Client: Which surface of the target does this nanobody cover?

Consultant: A patch of strands and loops, with neighboring helix, on a DUF493 domain-containing protein from Cytophagales. All structures and effects here are computed, with each effect resting on a model's assessment of the interface rather than on measurement.

Client: These are the sequences, each numbered sequentially rather than by an antibody scheme.

Target: MSTDHEEQIARFKEKLEAQHKFPGPYLFKFIVPSAKIAELKGKVLKGVSWIEKPSRNGRFVSLTAKVRVKSSDEVIQVYQKAKEVEGLMSL

Starting nanobody: EVQLVESGGGLVQPGGSLRLSCAASGGTSSSNIVGWFRQAPGKEREFVAAIDTLLGSTAYADSVKGRFTISADNSKNTAYLQMNSLKPEDTAVYYCAKYAGLYPSDWGQGTLVTVSS

Here is the predicted structure of the unmutated complex.
């Protein structure tokens, strides 16, 4: 893990704490290839209700969940796990 | 309202390189995803590359993989498309866009890239 990676996480954490109150609601929104939906759901936010909107050609899906999180660190952990899914983008 | 301005287009010989820039200014867009698209004469606008400026994840069209690299400098609100090993079929107007959900919604005016002997 590089020093640049640690600085990026710290800057992101600072931005999260400036924009949100923790504990509190957080809106997770991801785009994944349609074949990766189950992988994402198996890695993060188990048991939540997802709003799914497929692309017009069906190759991608937008997944949205509103989740109560305890801290900015919890949000970061979700993103770090979600990033493991090939082809995933965050909104 | 966000404004996107592309620059860096021009005339280049096959095998050459160009770097396109997409500067964002104004607006309240919260989108993390910036994409590059291109449109050749008589053809539909096609996806080239995208970057998630939060996570750093990238995606590329198969036709440009290994030749094009997308990057971002968040301190300058600017995305870049480094285009190497250019071919005549890369000739197009290149547009940057910010995504709203699954689709790009805010577009620049485009910058022309011509690859020709």
């Amino acid at each position: 893990m590089s020093t640049d990676h640690e600085e990026q996480i710290a800057r992101f954490k600072e931005k999260l704490e400036a924009q949100h109150k923790f504990p509190g609601p957080y809106l997770f929104k991801f785009i994944v290839p349609s074949a990766k939906i189950a992988e994402l759901k198996g890695k993060v936010l188990k048991g939540v209700s997802w709003i799914e909107k497929p692309s017009r050609n069906g190759r991608f899906v937008s997944l949205t969940a509103k989740v109560r999180v305890k801290s900015s660190d919890e949000v970061i952990q979700v993103y770090q796990k979600a990033k493991e899914v090939e082809g995933l983008m965050s909104l | 309202e966000v404004q996107l301005v592309e620059s860096g287009g021009g005339l280049v010989q096959p095998g050459g390189s160009l770097r396109l820039s997409c500067a964002a200014s104004g607006g309240t867009s919260s989108s993390n995803i910036v994409g590059w698209f291109r449109q050749a004469p008589g053809k539909e606008r096609e996806f080239v590359a995208a970057i998630d400026t939060l996570l750093g994840s990238t995606a590329y069209a198969d036709s440009v993989k290994g030749r094009f690299t997308i990057s971002a400098d968040n301190s300058k609100n600017t995305a870049y498309l480094q285009m190497n090993s250019l071919k005549p079929e890369d000739t197009a107007v290149y547009y940057c866009a910010k995504y709203a959900g699954l689709y790009p919604s805010d577009w620049g005016q485009g910058t022309l890239v011509t690859v020709s002997s």

The first round is A59Y/Y103Q. What happens?

Consultant: Binder A59 in CDR2 grazes target M89, while Y103 in CDR3 rests against target R56 and hydrogen-bonds to its backbone. The pair is predicted to weaken binding greatly. No reliable pose emerges, and either mutation could be responsible.

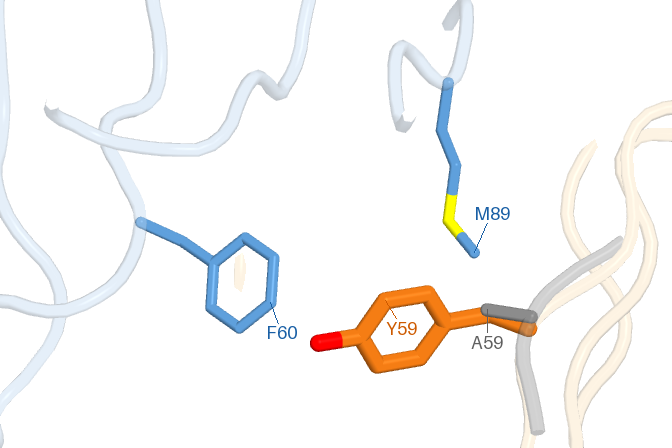
A59Y near target F60 and M89, with the old side chain gray, the new one orange and target residues blue. In every panel, a dashed line is a polar contact in that particular model; a bond that most other predictions lack is treated as absent in the text.

Client: What about N32Q/D52E/L54K?

Consultant: N32 in CDR1 hydrogen-bonds to target L91's backbone. In CDR2, D52 touches target M89 and bonds to S90's side chain and backbone, and L54 lies against target F12 and Y79. The predicted loss is large, with no settled pose. Lengthening two polar side chains may misplace their hydrogen bonds.

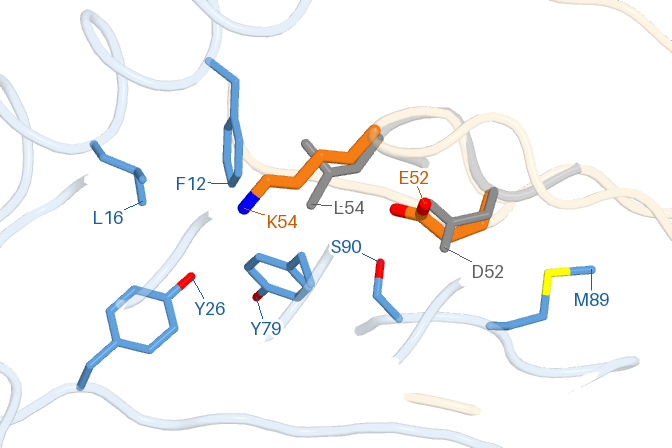
D52E/L54K, overlaid on the earlier pose, near target F12, Y79, M89 and S90.

Client: And L102V/Y103D?

Consultant: L102 in CDR3 contacts target I31, S55 and S62, beside Y103 on target R56. Predicted binding is stronger, making this the incumbent, the best design so far. V102 adds target F60 and V61, D103 touches target S55 and keeps the R56 backbone bond, and binder N32 now bonds to target S90's backbone. Smaller residues may seat the loop closer, and an acid plausibly suits the nearby arginine.

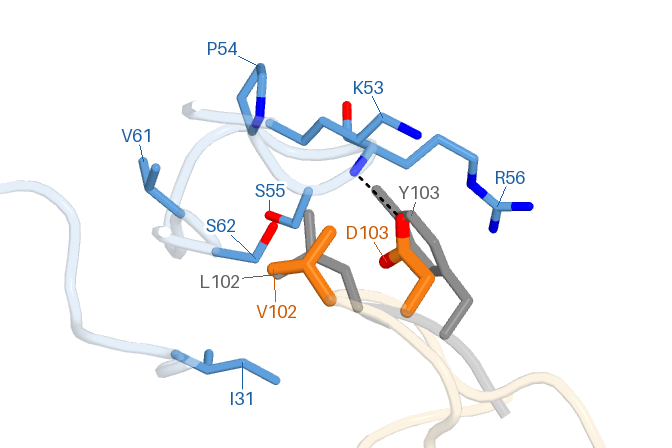
L102V/Y103D beside target I31, S55, R56, V61 and S62.

Client: From there, V102A/D103F?

Consultant: V102 nestles against the target's strands, with D103 at target S55 and R56. This is predicted to destabilize the complex severely, and the placement becomes uncertain. Alanine probably fills too little space, or phenylalanine suits the polar loop poorly.

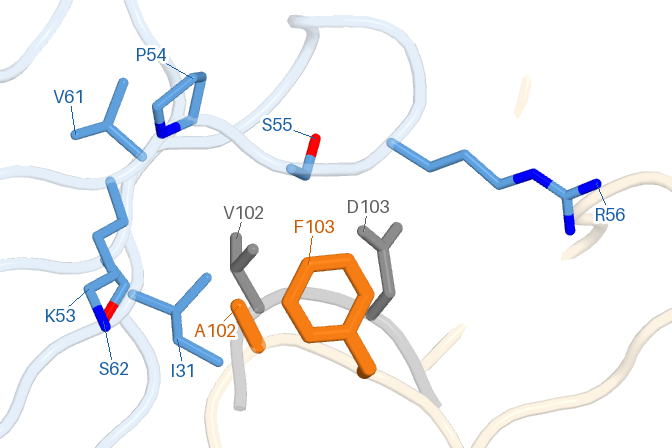
V102A/D103F beside target I31, S55, R56 and V61.

Client: Suppose the mutations are L54R/V102A/D103F.

Consultant: That also replaces the leucine on target F12 and Y79. Again there is a large predicted loss against the incumbent, with no dependable pose. The CDR3 pair does that alone, so we learn little about arginine.

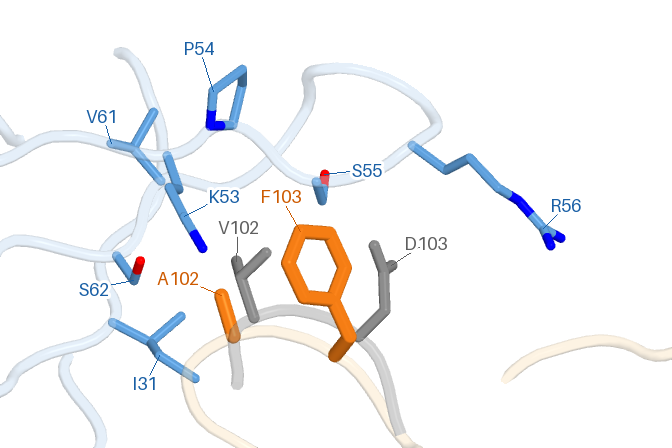
V102A/D103F, overlaid on the earlier pose, near target S55, R56 and S62.

Client: How does N32D/Y99G fare?

Consultant: N32 hydrogen-bonds to target S90, and Y99 in CDR3 brushes target I31 and L91. Predicted binding is far weaker, and the pose is unresolved. Aspartate lacks asparagine's hydrogen-bond donor, and glycine may loosen CDR3.

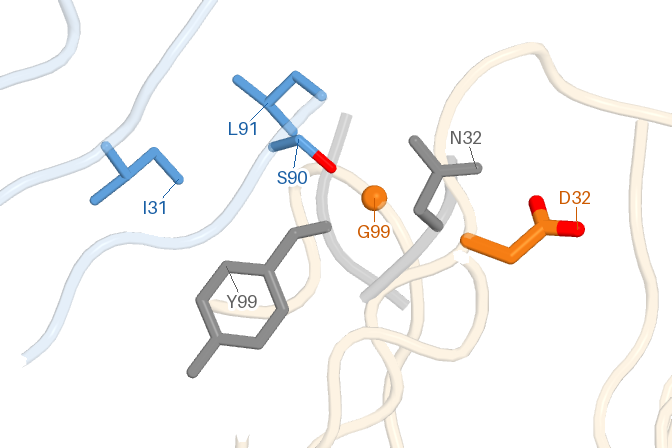
N32D/Y99G, overlaid on the earlier pose, near target I31, S90 and L91.

Client: What of L54E/L55I/A59F, all in CDR2?

Consultant: L54 covers target F12 and Y79, and A59 skims target M89. L55 touches target Y79, K83 and S90, its backbone bonding to K83. The trio is predicted to weaken binding sharply, leaving no trustworthy structure. A negative charge against aromatic rings is one possible cause.

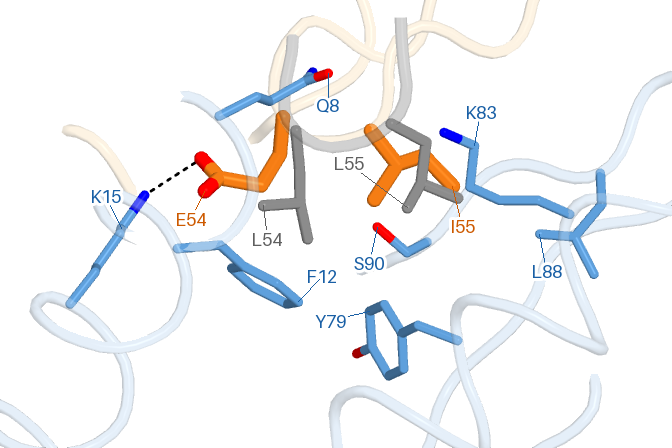
L54E/L55I near target F12, Y79, K83 and S90.

Client: And N32W/S57F?

Consultant: N32 bonds to target S90, while S57 in CDR2 only just reaches target K83, L88 and M89. This is a predicted loss, though a milder one. F57 presses against all three, but W32 finds no steady partner. Binder L55 trades its backbone bond from target K83 to Q8, and binder L54 leaves target Y79, suggesting that the added bulk shifts the fit.

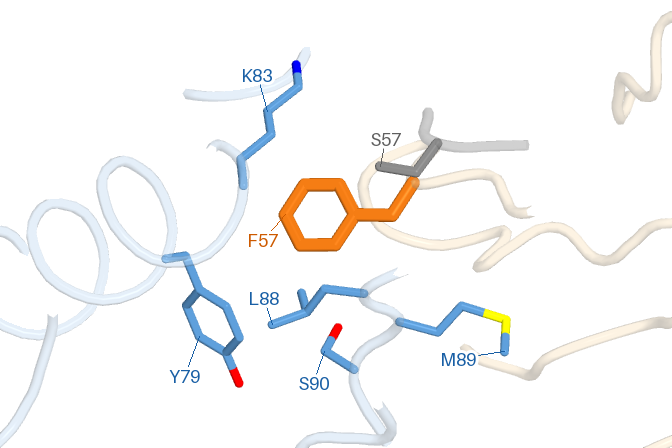
S57F beside target K83, L88 and M89.

Client: What does D52E/S57Q do?

Consultant: It alters the aspartate bonded to target S90 and the serine near target L88. It is predicted to destabilize the complex greatly, with no clear docking. Both E52 variants fare this way, hinting that the extra length is unwelcome.

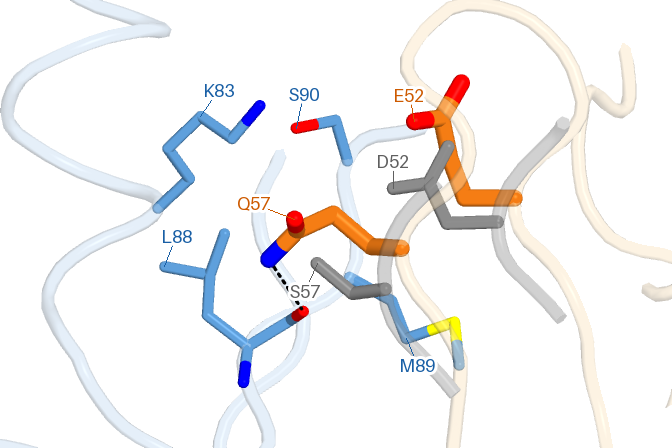
D52E/S57Q near target K83, L88, M89 and S90.

Client: How about I51M/D52T/Y99L?

Consultant: I51 in CDR2 grazes target M89, D52 holds target S90, and Y99 lightly meets target I31 and L91. A large predicted loss follows, without a credible pose. Threonine may be unable to reproduce aspartate's hydrogen bonds.

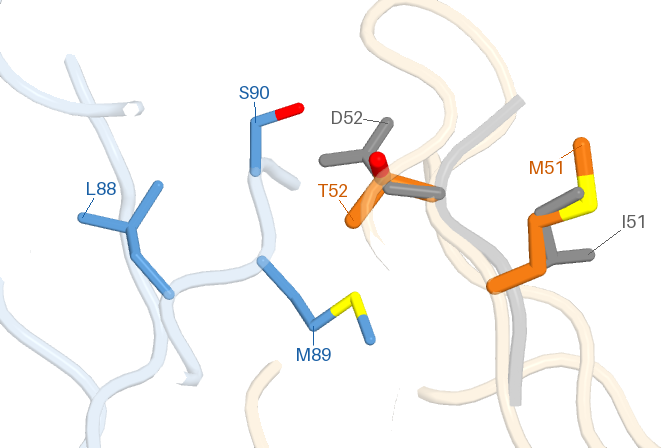
I51M/D52T, overlaid on the earlier pose, near target L88, M89 and S90.

Client: And N32D/L54I?

Consultant: These replace a partner of target S90 and the leucine on target F12 and Y79. Predicted binding is much weaker, and no arrangement is convincing. N32D recurs from an earlier loss, making it a suspect, although it is never tested alone.

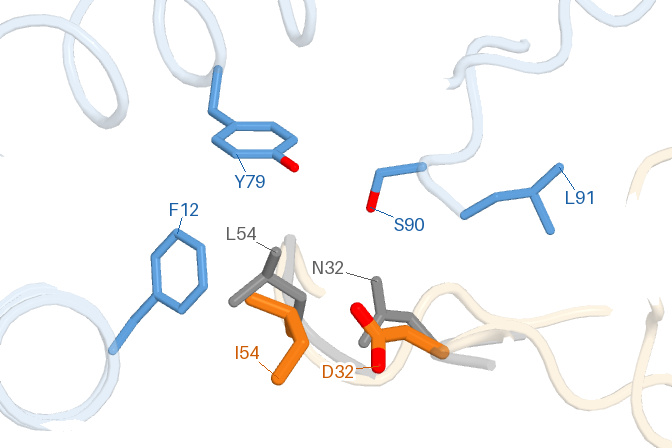
N32D/L54I, overlaid on the earlier pose, near target F12, Y79 and S90.

Client: What comes of L54F/S57T/A100S?

Consultant: L54 sits on target F12 and Y79, S57 skims target K83, L88 and M89, and A100 in CDR3 brushes target L91. The set is predicted to strengthen binding and becomes the incumbent. T57 lies against target K83 and bonds to L88's backbone, F54 keeps only target F12, and S100 stays peripheral. Binder F47 gains target F60, while binder V102 trades target I31 for P54. Threonine's methyl and hydroxyl plausibly suit this site, but the credit is shared.

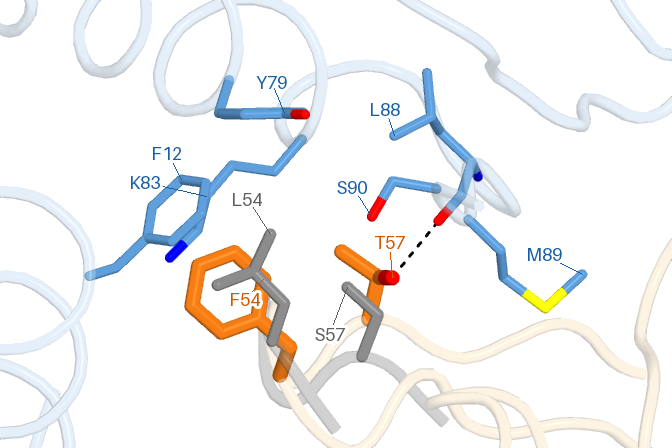
L54F/S57T beside target F12, Y79, K83 and L88.

Client: On that design, T53G/F54R?

Consultant: T53 in CDR2 hardly reaches target Q8, and F54 rests on target F12. The pair is predicted to stabilize the complex and is the new incumbent. G53 has no steady contact. R54 hydrogen-bonds to target S90, while binder D52 keeps only its bond to that residue's backbone. Glycine's flexibility may help arginine reach the serine.

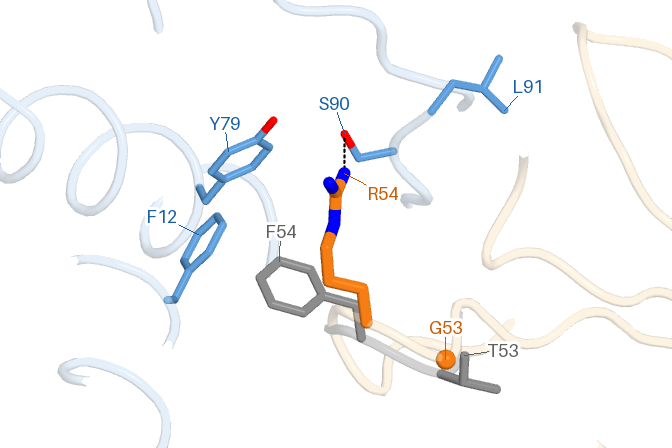
T53G/F54R near target F12, Y79, S90 and L91.

Client: And D52L/T58I?

Consultant: D52 contacts target M89 and the S90 backbone, and T58 in CDR2 grazes target G87. Predicted binding is far weaker, with the pose in doubt. Leucine's side chain cannot hydrogen-bond, which may explain it.

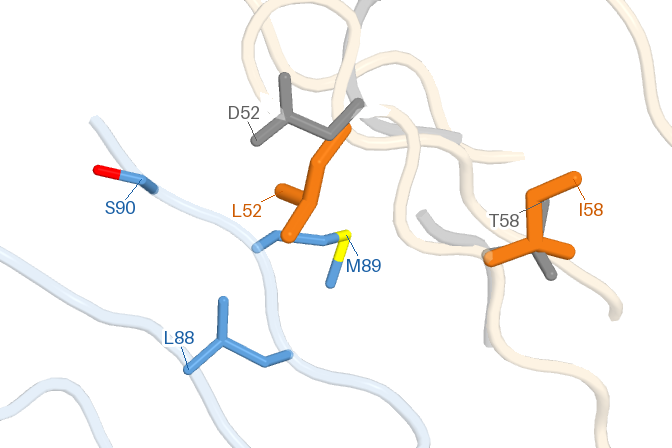
D52L/T58I, overlaid on the earlier pose, near target L88, M89 and S90.

Client: What about T57I/D103L?

Consultant: T57 touches target K83 and bonds to L88's backbone, and D103 touches target S55 and bonds to R56's backbone. The predicted loss is large, and no firm pose remains. Both replacements are nonpolar, probably a poor match for these polar sites.

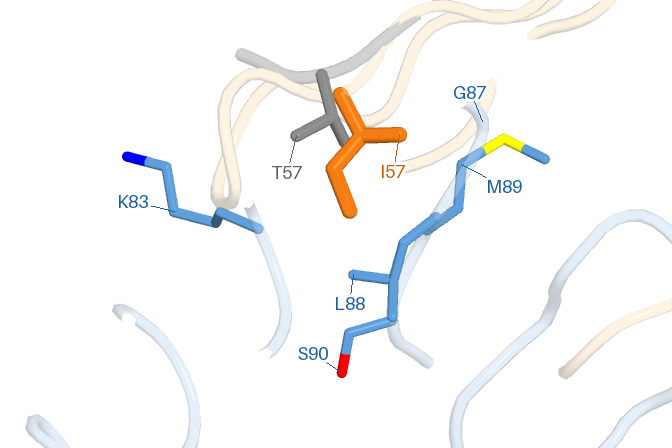
T57I, overlaid on the earlier pose, near target K83, L88 and M89.

Client: How does I33Y/D103W compare?

Consultant: I33 in CDR1 lies against target M89 and L91, and D103 against target S55 and R56. This is predicted to weaken binding greatly, leaving the placement unclear. Large rings may crowd either site, though the starting design accommodates tyrosine at 103.

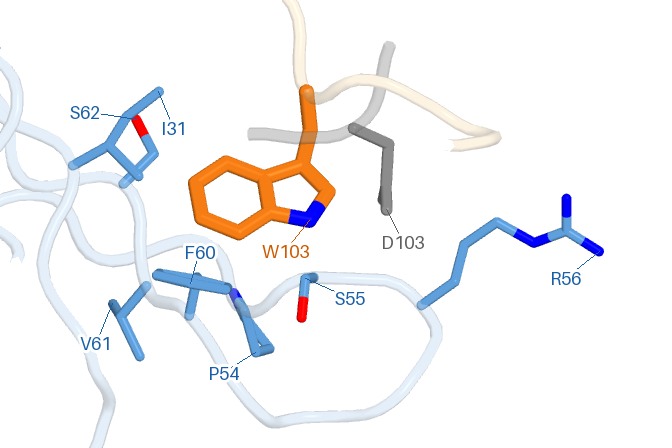
D103W beside target S55, R56 and F60.

Client: And R54G/L55I/V102T?

Consultant: R54 bonds to target S90, L55 rests on target Y79, and V102 fits among target K53 to S55 and F60 to S62. The trio is predicted to destabilize the complex severely, with no reliable structure. Losing arginine's bond, reshaping leucine or burying a hydroxyl could each contribute.

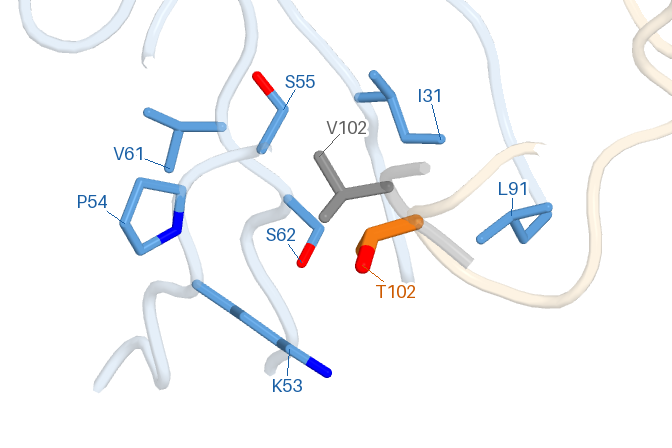
V102T, overlaid on the earlier pose, near target P54, S55, V61 and S62.

Client: What happens with L55V/S100G?

Consultant: L55 contacts target Y79, and S100 brushes target L91. The result is a large predicted loss. V55 leaves Y79 for target F12 and gains a backbone bond to K83, while G100 stays peripheral. Binder R54 and D52 gain hydrogen bonds, and binder A59 loses target F60. These contacts don't readily explain so large a drop.

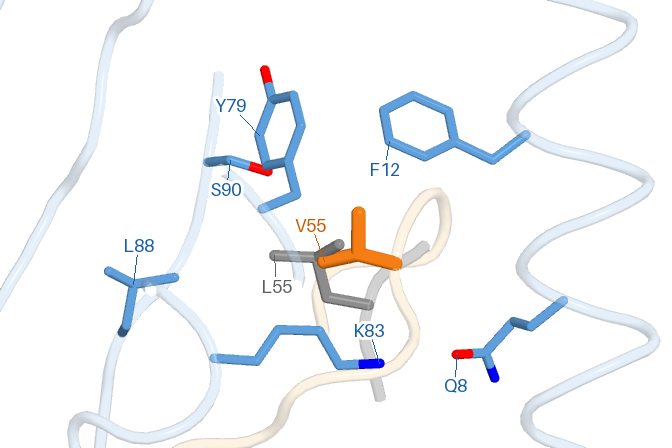
L55V near target F12, Y79 and K83.

Client: Which design is best overall?

Consultant: The one carrying T53G/L54R/S57T/A100S/L102V/Y103D. Its predicted binding is far stronger than the start's, and its modelled interface is confident.

Its sequence: EVQLVESGGGLVQPGGSLRLSCAASGGTSSSNIVGWFRQAPGKEREFVAAIDGRLGTTAYADSVKGRFTISADNSKNTAYLQMNSLKPEDTAVYYCAKYSGVDPSDWGQGTLVTVSS

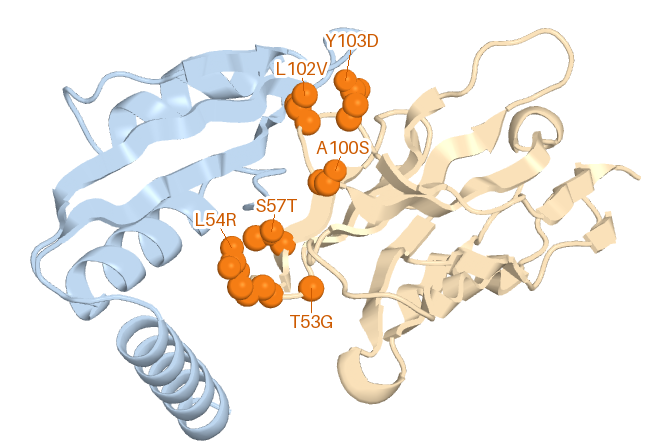
The final complex, target pale blue and binder pale orange, with side chains that differ from the start as orange spheres.

Client: So what does this target want?

Consultant: The predictions favor a mixed grip on the target's loop from L88 to L91. Binder I33 and A50 supply nonpolar contact with M89, while D52, R54 and T57 hydrogen-bond to S90 or L88. Binder L55 covers target Y79. Across the patch, they favor a compact hydrophobic V102 against the target's strands and a small acidic D103 at R56. The framework helps too, with F47 on target R59 and F60, and K65 forming a salt bridge with target E86.

They disfavor variants that replace D52, put aspartate at 32, isoleucine or valine at 55, aromatics at 33 or 59, or bulky nonpolar residues in place of D103. Because mutations always come in groups, these preferences are firmer for the combinations than for any single residue.